Researcher: Which surface of the target, DNA-3-methyladenine glycosylase II from an FCB group bacterium, does this 66-residue minibinder cover?

Target: MRRLTHKTLLLGVSELCFVDRDLARIVSRHGPPPLWARRPGYASLVRVILEQQVSLASAAAVYDRLRSAAGHVTPQAVIRIGESGLRQLGFTRQKAGYTHDIAKSIASGGLDLSAIARADDAVARTMLLKVRGIGPWTADIYRLMMLRRPDVWPDGDLALAEAVRRLRRLKSRPSTERQRQIASAWTPWRAVAARILWHFYLAEVGAPQRTD

Starting binder: MRELEREMDDFVRELRRNGDDLLADVFEMLSRELADYFRRNRESDEEMYRHLREHLDRNERHYRQQ

Backbone model:
């Protein structure tokens, strides 16, 4: 399995447009989506944990305080700061526990992010889901943005649920199971489809809220 | 490279003759994006040809299966 590059993203976008006219309309109107690649590793995983159930702005504020305290967001630095220190920086109790436990697991060799990155996608997902604090959404975002796997459909993403509702003119947001059924038609490029739909969401659903 | 460009132009004309201006527009846009990427990054003409060939062949196959 090859990870997405800018080149393979464009190939996937093209293929999807030729198999799904609704996606083609988005791309015709808004252009191809960005790759939105993030570096794999502990620091990026901490960012995704902080983003759980809160605004990106709120998560970024907490992450910036952690970066200032740690210098570099590494397992060793987080262990030094400690769970109590993370809470003083603005982590919730649960997120501080998850973040600290993950750091300890990496330091002890119990969690190997490099092994996860090398694994095939199904194994990588299983390995991520075994980690306390990593649910389906966090595992899927990590695989999609950090590992750049081409055929990931993120479970539990509210923006994607709304985008799919609009794309298919559904009366209500589809369930996770219904989304998987709809997204199966986009195989082997489900992560590319997700990017097209996020691009659509940001351009048409989220954009009117800006006052610039 | 010229022959591929002619094949790509022929495919666009086929799409427009069939009334599929949406797909023609998307194919042209994405072909330009891909070619521009290779030129900006100074990648070899051989790599560009291979990816543009794959782009055309895959899209033709999907279109003609419908």
């Amino acid at each position: 399995m090859r990870r997405l590059t800018h080149k393979t993203l464009l190939l996937g976008v093209s293929e999807l447009c030729f198999v799904d006219r609704d996606l083609a309309r988005i791309v015709s109107r808004h252009g191809p989506p960005p790759l939105w690649a993030r570096r794999p590793g502990y620091a990026s995983l901490v960012r995704v944990i902080l983003e759980q159930q809160v605004s990106l702005a709120s998560a970024a504020a907490v992450y910036d305080r952690l970066r200032s305290a740690a210098g570099h967001v590494t397992p060793q630095a987080v262990i030094r700061i400690g769970e109590s220190g993370l809470r003083q920086l603005g982590f919730t109790r649960q997120k501080a526990g998850y973040t600290h436990d993950i750091a300890k697991s990496i330091a002890s060799g119990g969690l190997d992010l490099s092994a996860i990155a090398r694994a095939d996608d199904a194994v990588a997902r299983t390995m991520l889901l075994k980690v306390r604090g990593i649910g389906p959404w966090t595992a899927d975002i990590y695989r999609l943005m950090m590992l750049r796997r081409p055929d990931v459909w993120p479970d539990g993403d509210l923006a994607l649920a709304e985008a799919v509702r609009r794309l298919r003119r559904l009366k209500s947001r589809p369930s996770t199971e219904r989304q998987r059924q709809i997204a199966s038609a986009w195989t082997p490029w489900r992560a590319v489809a997700a990017r097209i739909l996020w691009h659509f969401y940001l351009a048409e659903v989220g954009a009117p809220q800006r006052t610039d | 490279m010229r022959e591929l460009e002619r094949e790509m132009d022929d495919f666009v004309r086929e799409l427009r003759r069939n009334g599929d201006d949406l797909l023609a527009d998307v194919f042209e846009m994405l072909s330009r994006e891909l070619a521009d990427y290779f030129r900006r990054n100074r990648e070899s003409d051989e790599e560009m040809y291979r990816h543009l060939r794959e782009h055309l062949d895959r899209n033709e196959r999907h279109y003609r299966q419908q």

Modeller: A mostly helical patch near the N terminus. The binder's second helix runs along target Leu10, Val13, Cys17 and Ala24, and its third along Leu11, Ser14 and Glu15. All three helices meet target Phe18, while target Lys7, Glu15 and Arg21 form salt bridges. The structures and binding effects here all come from computation, not measurement.

Researcher: Each trial alters the binder's parent sequence, the best so far. What do leucine 34 to phenylalanine and phenylalanine 38 to alanine do to the interaction?

Modeller: They loosen it greatly in the prediction. Both original residues touch target Lys7. Phe34 keeps target Leu10 but trades Lys7 for Leu11, and Ala38 makes no lasting contact. Uncovering the lysine may be costly, though neither replacement is isolated.

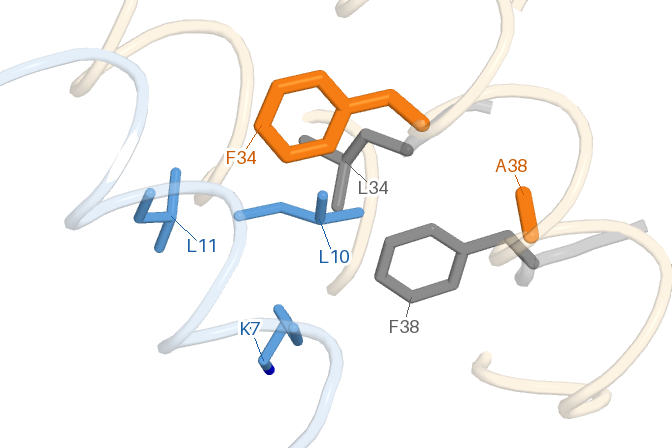
Leucine 34 to phenylalanine and phenylalanine 38 to alanine by target Lys7, Leu10 and Leu11, with old side chains gray, new ones orange and the target blue. Only one of the repeated predictions is pictured each time, with dashes for its possible hydrogen bonds; the text goes by what most predictions agree on, which may be fewer bonds.

Researcher: Does methionine 48 to leucine leave binding intact?

Modeller: No, predicted binding is badly impaired. Unlike the methionine, Leu48 reaches target Lys7, but binder Leu34 and His51 lose that residue. The branched side chain may shift how the helices sit.

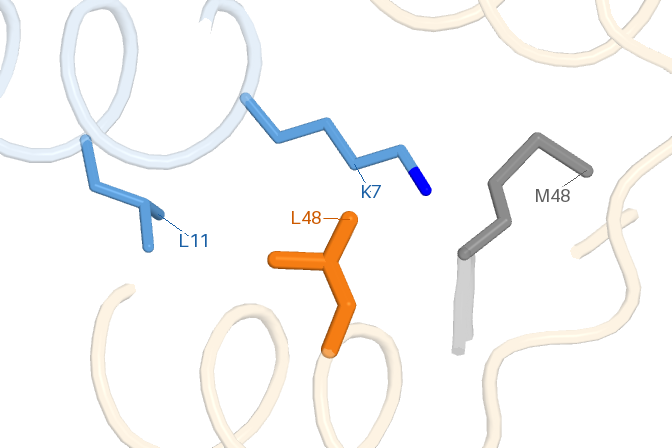
Methionine 48 to leucine near target Lys7 and Leu11, with the old binder overlaid on the new pose.

Researcher: Would glutamine 66 to arginine mature affinity?

Modeller: No, it erodes computed affinity. The binder's terminal glutamine hydrogen-bonds to the backbone of target Phe18, perhaps pinning that end. Arginine finds no stable partner.

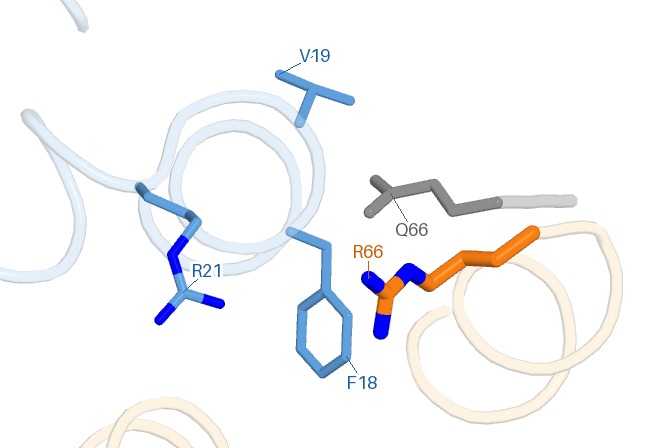
Glutamine 66 to arginine near target Phe18, Val19 and Arg21.

Researcher: Do valine 26 to leucine and asparagine 59 to methionine make it bind better?

Modeller: No, it is predicted to bind far worse. Leu26 adds target Val27 to Cys17, Ala24 and Ser28, while Met59 swaps a hydrogen bond with target Ser14 for packing. Binder Leu22 and Met29 lose contacts, suggesting crowding, but either replacement could be responsible.

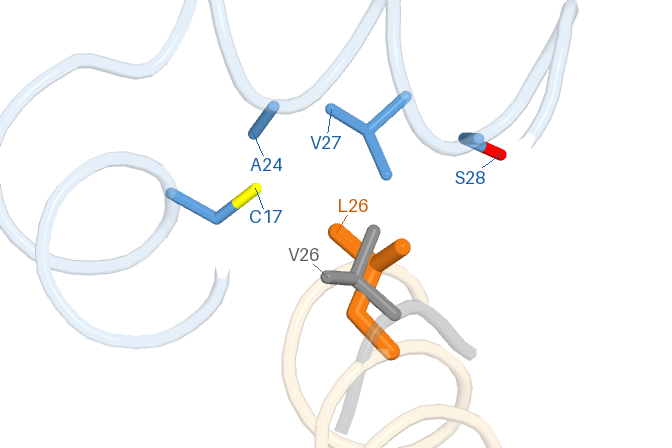
Valine 26 to leucine among target Cys17, Ala24, Val27 and Ser28.

Researcher: What does leucine 30 to arginine do to the interaction?

Modeller: It loosens it drastically in the model, leaving no reliable bound arrangement. Leucine lies against target Val13, Ser14 and Pro32, a largely nonpolar spot that probably cannot accommodate a buried charge.

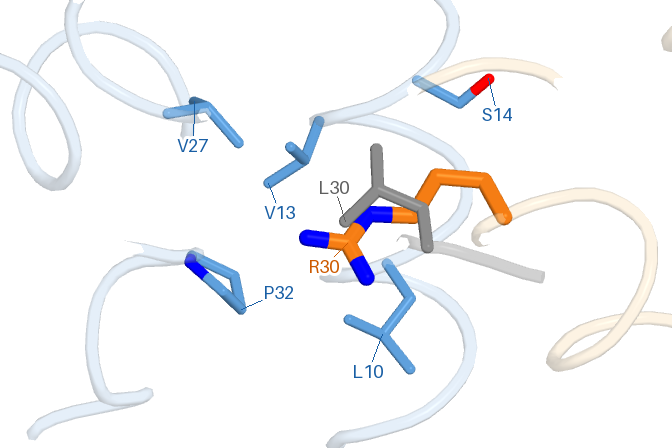
Leucine 30 to arginine by target Val13, Ser14 and Pro32.

Researcher: Does arginine 42 to glycine leave binding intact?

Modeller: Yes, and it improves predicted binding, so it enters the parent sequence. Neither residue holds the target, and binder Met29 loses target Gly31, so contacts don't explain the gain. Glycine might ease the turn in this binder loop.

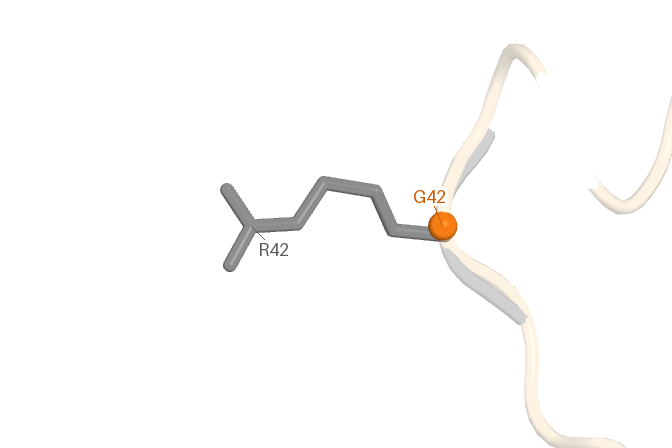
Arginine 42 to glycine, with no target residue close enough to draw.

Researcher: Would leucine 15 to glutamine count as affinity-maturing?

Modeller: No, modelled affinity erodes sharply. Leucine rests on target Phe18; glutamine doesn't, and binder Phe11 and Phe27 let go too. A polar amide apparently disrupts the hydrophobic cluster around that ring.

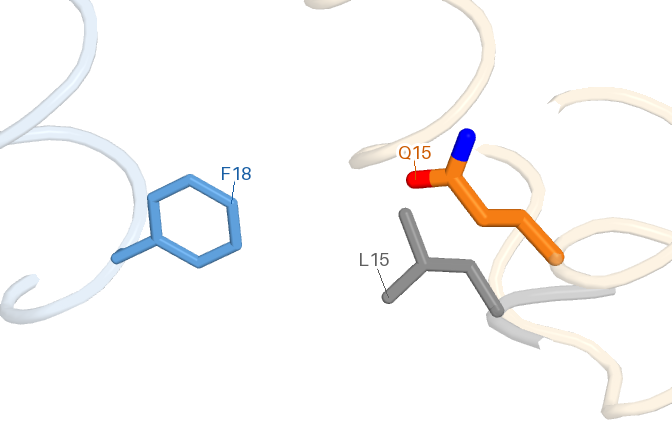
Leucine 15 to glutamine beside target Phe18.

Researcher: Does leucine 22 to alanine make it bind better?

Modeller: No, predicted binding goes down. Alanine still touches target Ala24 and Arg25, but binder Leu15 and Phe27 slip off target Phe18. Leucine's bulk may help seat the helix.

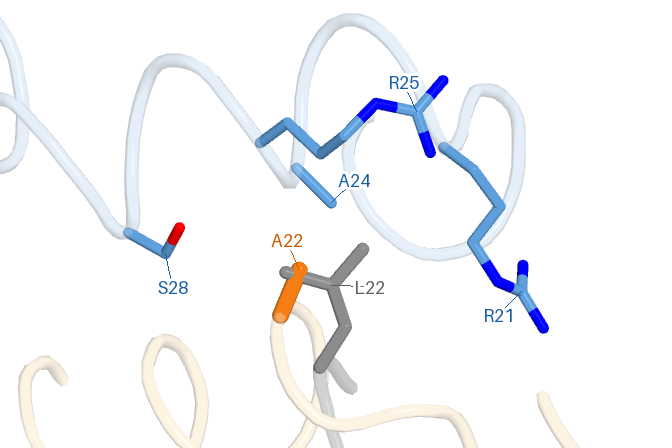
Leucine 22 to alanine by target Ala24 and Arg25.

Researcher: How does glutamate 43 to glutamine affect the interaction?

Modeller: It is predicted to loosen it. The loop's salt bridge to target Lys7 disappears, and a new hydrogen bond from binder His51 to that lysine doesn't compensate. The sizes are similar, so charge probably matters.

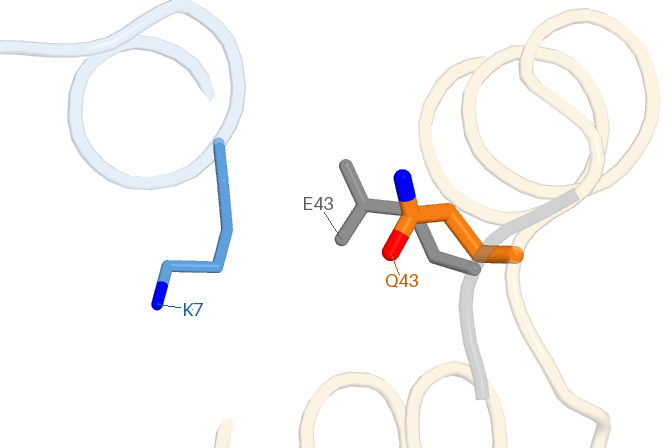
Glutamate 43 to glutamine near target Lys7.

Researcher: Do phenylalanine 27 to asparagine and methionine 29 to glutamine leave binding intact?

Modeller: No, they severely impair computed binding. Asn27 still meets target Phe18, but with much less nonpolar surface. Gln29 leaves target Ser28 and only grazes Val27, Gly31 and Pro32. Either loss of hydrophobic packing could matter.

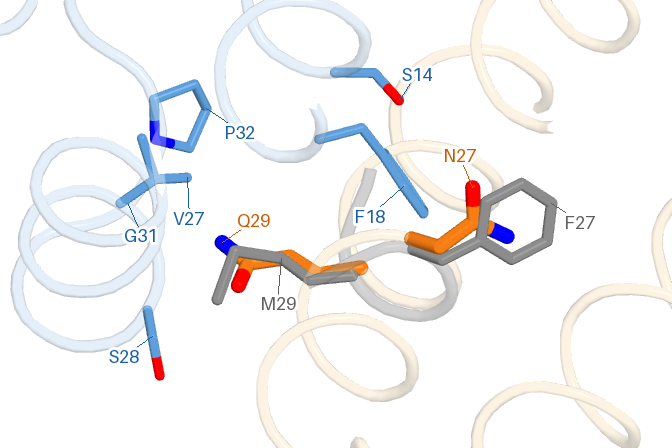
Phenylalanine 27 to asparagine and methionine 29 to glutamine near target Phe18, Ser28 and Pro32.

Researcher: Would asparagine 59 to threonine with histidine 62 to arginine mature affinity?

Modeller: No, predicted affinity stays flat, and the parent sequence stands. Threonine preserves the hydrogen bond to target Ser14. Arginine gives up histidine's bond to target Glu15, keeps Val19 and gains Phe18, so the effects may offset.

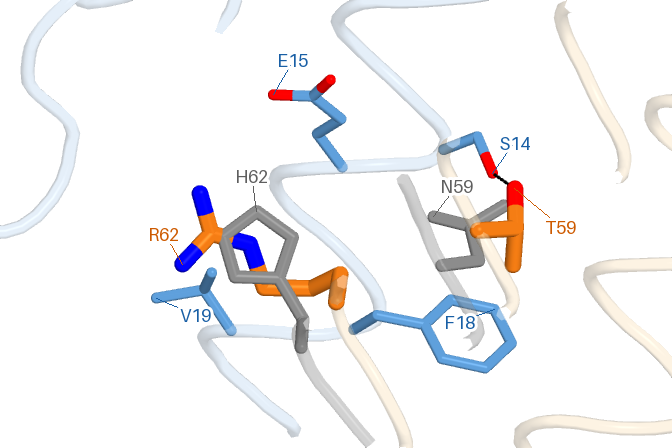
Asparagine 59 to threonine and histidine 62 to arginine by target Ser14, Glu15, Phe18 and Val19.

Researcher: Does asparagine 59 to alanine make it bind better?

Modeller: Yes, predicted binding goes up, and the parent sequence takes it on. Alanine drops the hydrogen bond to target Ser14 but keeps Phe18, and binder Met29 regains target Gly31. That bond seems dispensable, and a small, helix-favoring residue may fit more easily.

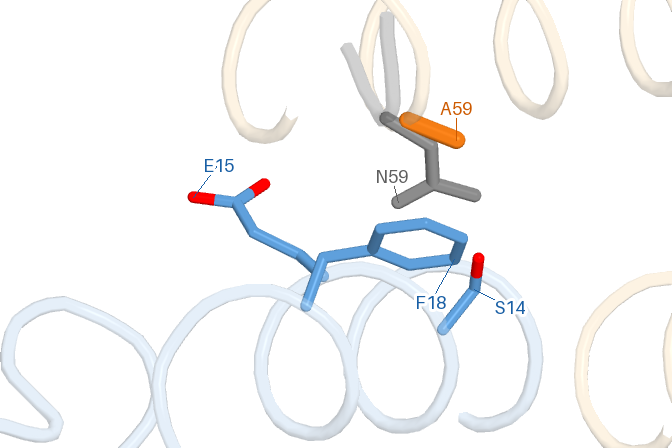
Asparagine 59 to alanine by target Ser14, Glu15 and Phe18.

Researcher: What do aspartate 20 to alanine and phenylalanine 27 to methionine do to the interaction?

Modeller: They loosen the modelled interaction greatly. Ala20 cannot make the salt bridge to target Arg21, and Met27 loses the ring's contact with target Phe18. Their shares can't be separated.

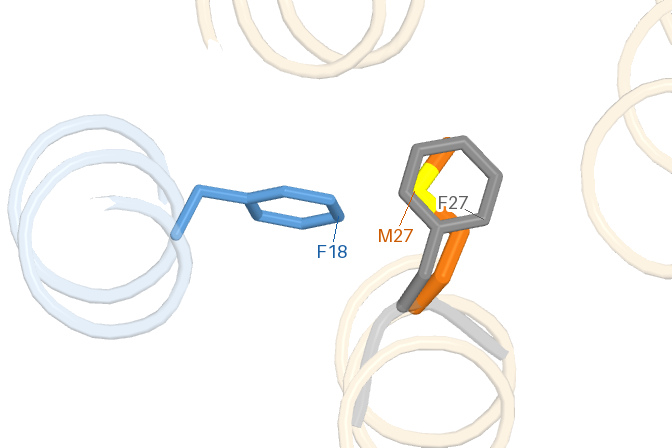
Phenylalanine 27 to methionine near target Phe18.

Researcher: Does binding survive valine 26 to phenylalanine with leucine 34 to phenylalanine?

Modeller: No, it is heavily impaired in the prediction, with no trustworthy placement of the binder. Val26 fits against target Cys17, Ala24 and Ser28, and Leu34 against Lys7 and Leu10. One or both rings may be too bulky.

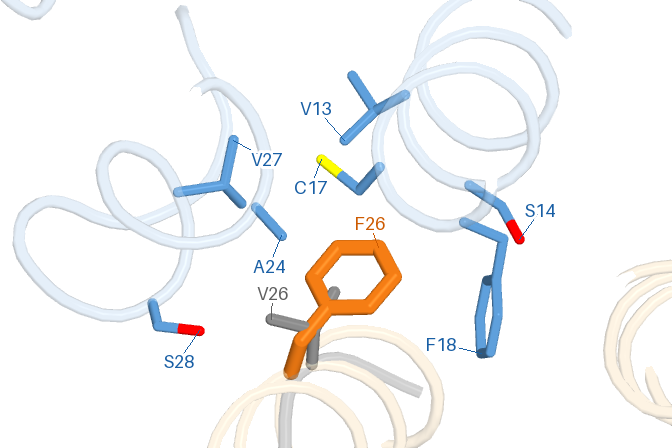
Valine 26 to phenylalanine by target Cys17, Ala24 and Ser28.

Researcher: Would leucine 23 to tryptophan mature affinity?

Modeller: No, expected affinity falls steeply. Tryptophan keeps target Phe18 and hydrogen-bonds to the backbone of Cys17, but loses Arg21. Binder Asp20 loses its salt bridge, and binder Leu15 and Phe27 leave Phe18, so the large ring probably displaces its neighbors.

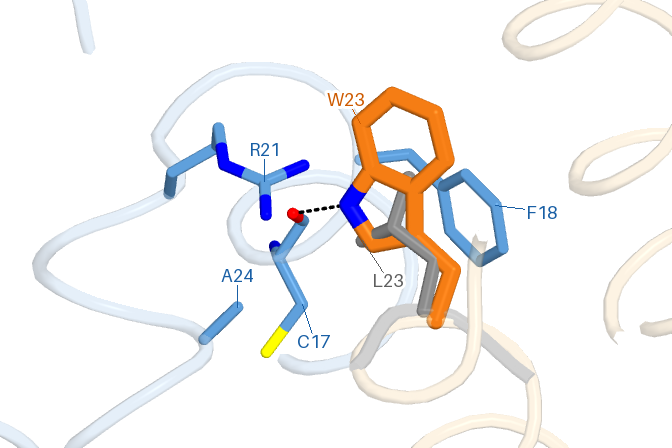
Leucine 23 to tryptophan among target Cys17, Phe18 and Arg21.

Researcher: Does histidine 51 to methionine make it bind better?

Modeller: No, computed binding stays about the same, so it isn't kept. Methionine retains target Lys7 and adds Leu11, while binder Glu47 gains a salt bridge to Lys7. Extra contacts need not mean a better design.

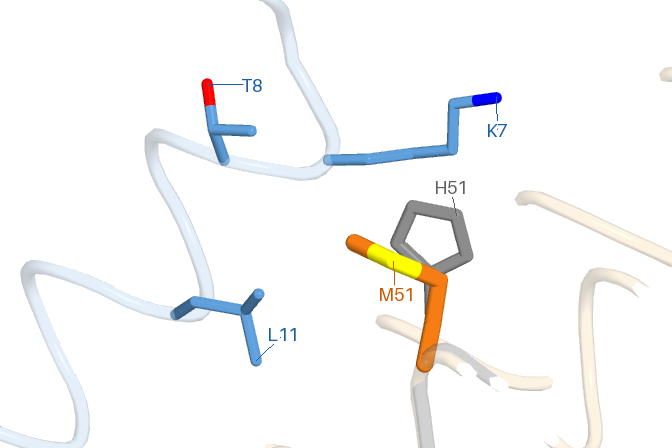
Histidine 51 to methionine by target Lys7 and Leu11.

Researcher: What do leucine 30 to methionine and leucine 34 to isoleucine do to the interaction?

Modeller: They tighten it in the prediction, and both are kept. Met30 adds target Leu10 to Val13, Ser14 and Pro32, while Ile34 releases target Lys7 and stays on Leu10. The pair may fit around Leu10 more closely, though neither earns the credit alone.

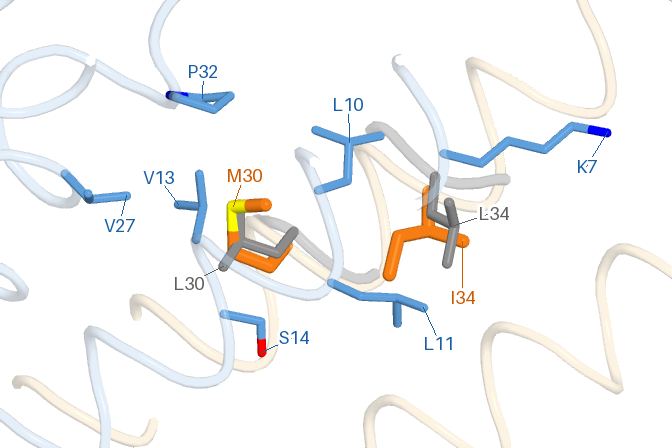
Leucine 30 to methionine and leucine 34 to isoleucine by target Lys7, Leu10, Val13 and Pro32.

Researcher: Which design is best overall?

Modeller: The one carrying Met30, Ile34, Gly42 and Ala59. It is predicted to bind far better than the start, with a confidently modelled interface.

Final binder: MRELEREMDDFVRELRRNGDDLLADVFEMMSREIADYFRRNGESDEEMYRHLREHLDRAERHYRQQ

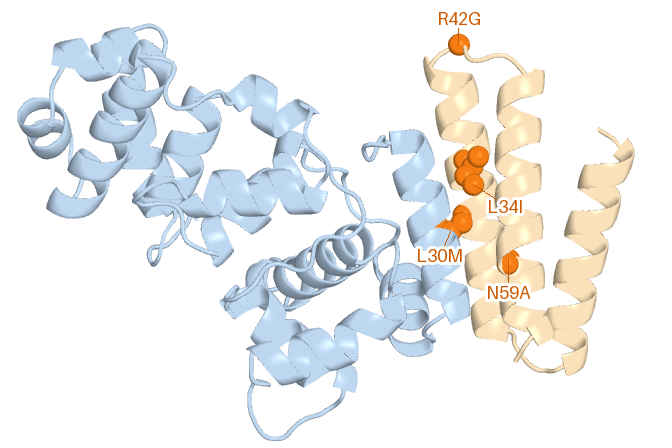
The final complex, with the target pale blue, the binder pale orange and changed side chains as orange spheres.

Researcher: So what does this target want from a binder?

Modeller: The predictions favor a hydrophobic cluster around target Phe18, made of binder Phe11, Leu15, Leu23 and Phe27, with small Ala59 alongside. Along the binder's second helix they favor nonpolar side chains of moderate size: Leu22 and Val26 by target Ala24, Met29 by Ser28, and Met30 with Ile34 over Leu10. At the edges, they favor binder Glu43 and Asp20 pairing with target Lys7 and Arg21, and binder Gln66 bonding to the Phe18 backbone. Away from the target, glycine suits binder position 42.

They disfavor charge at binder position 30, a polar residue at 15, tryptophan at 23, leucine at 48 and removing the salt bridges. Larger side chains at 26 and phenylalanine at 34 also look unfavorable, though that evidence, like the case for Asp20, Phe27 and Met29, comes only from paired replacements.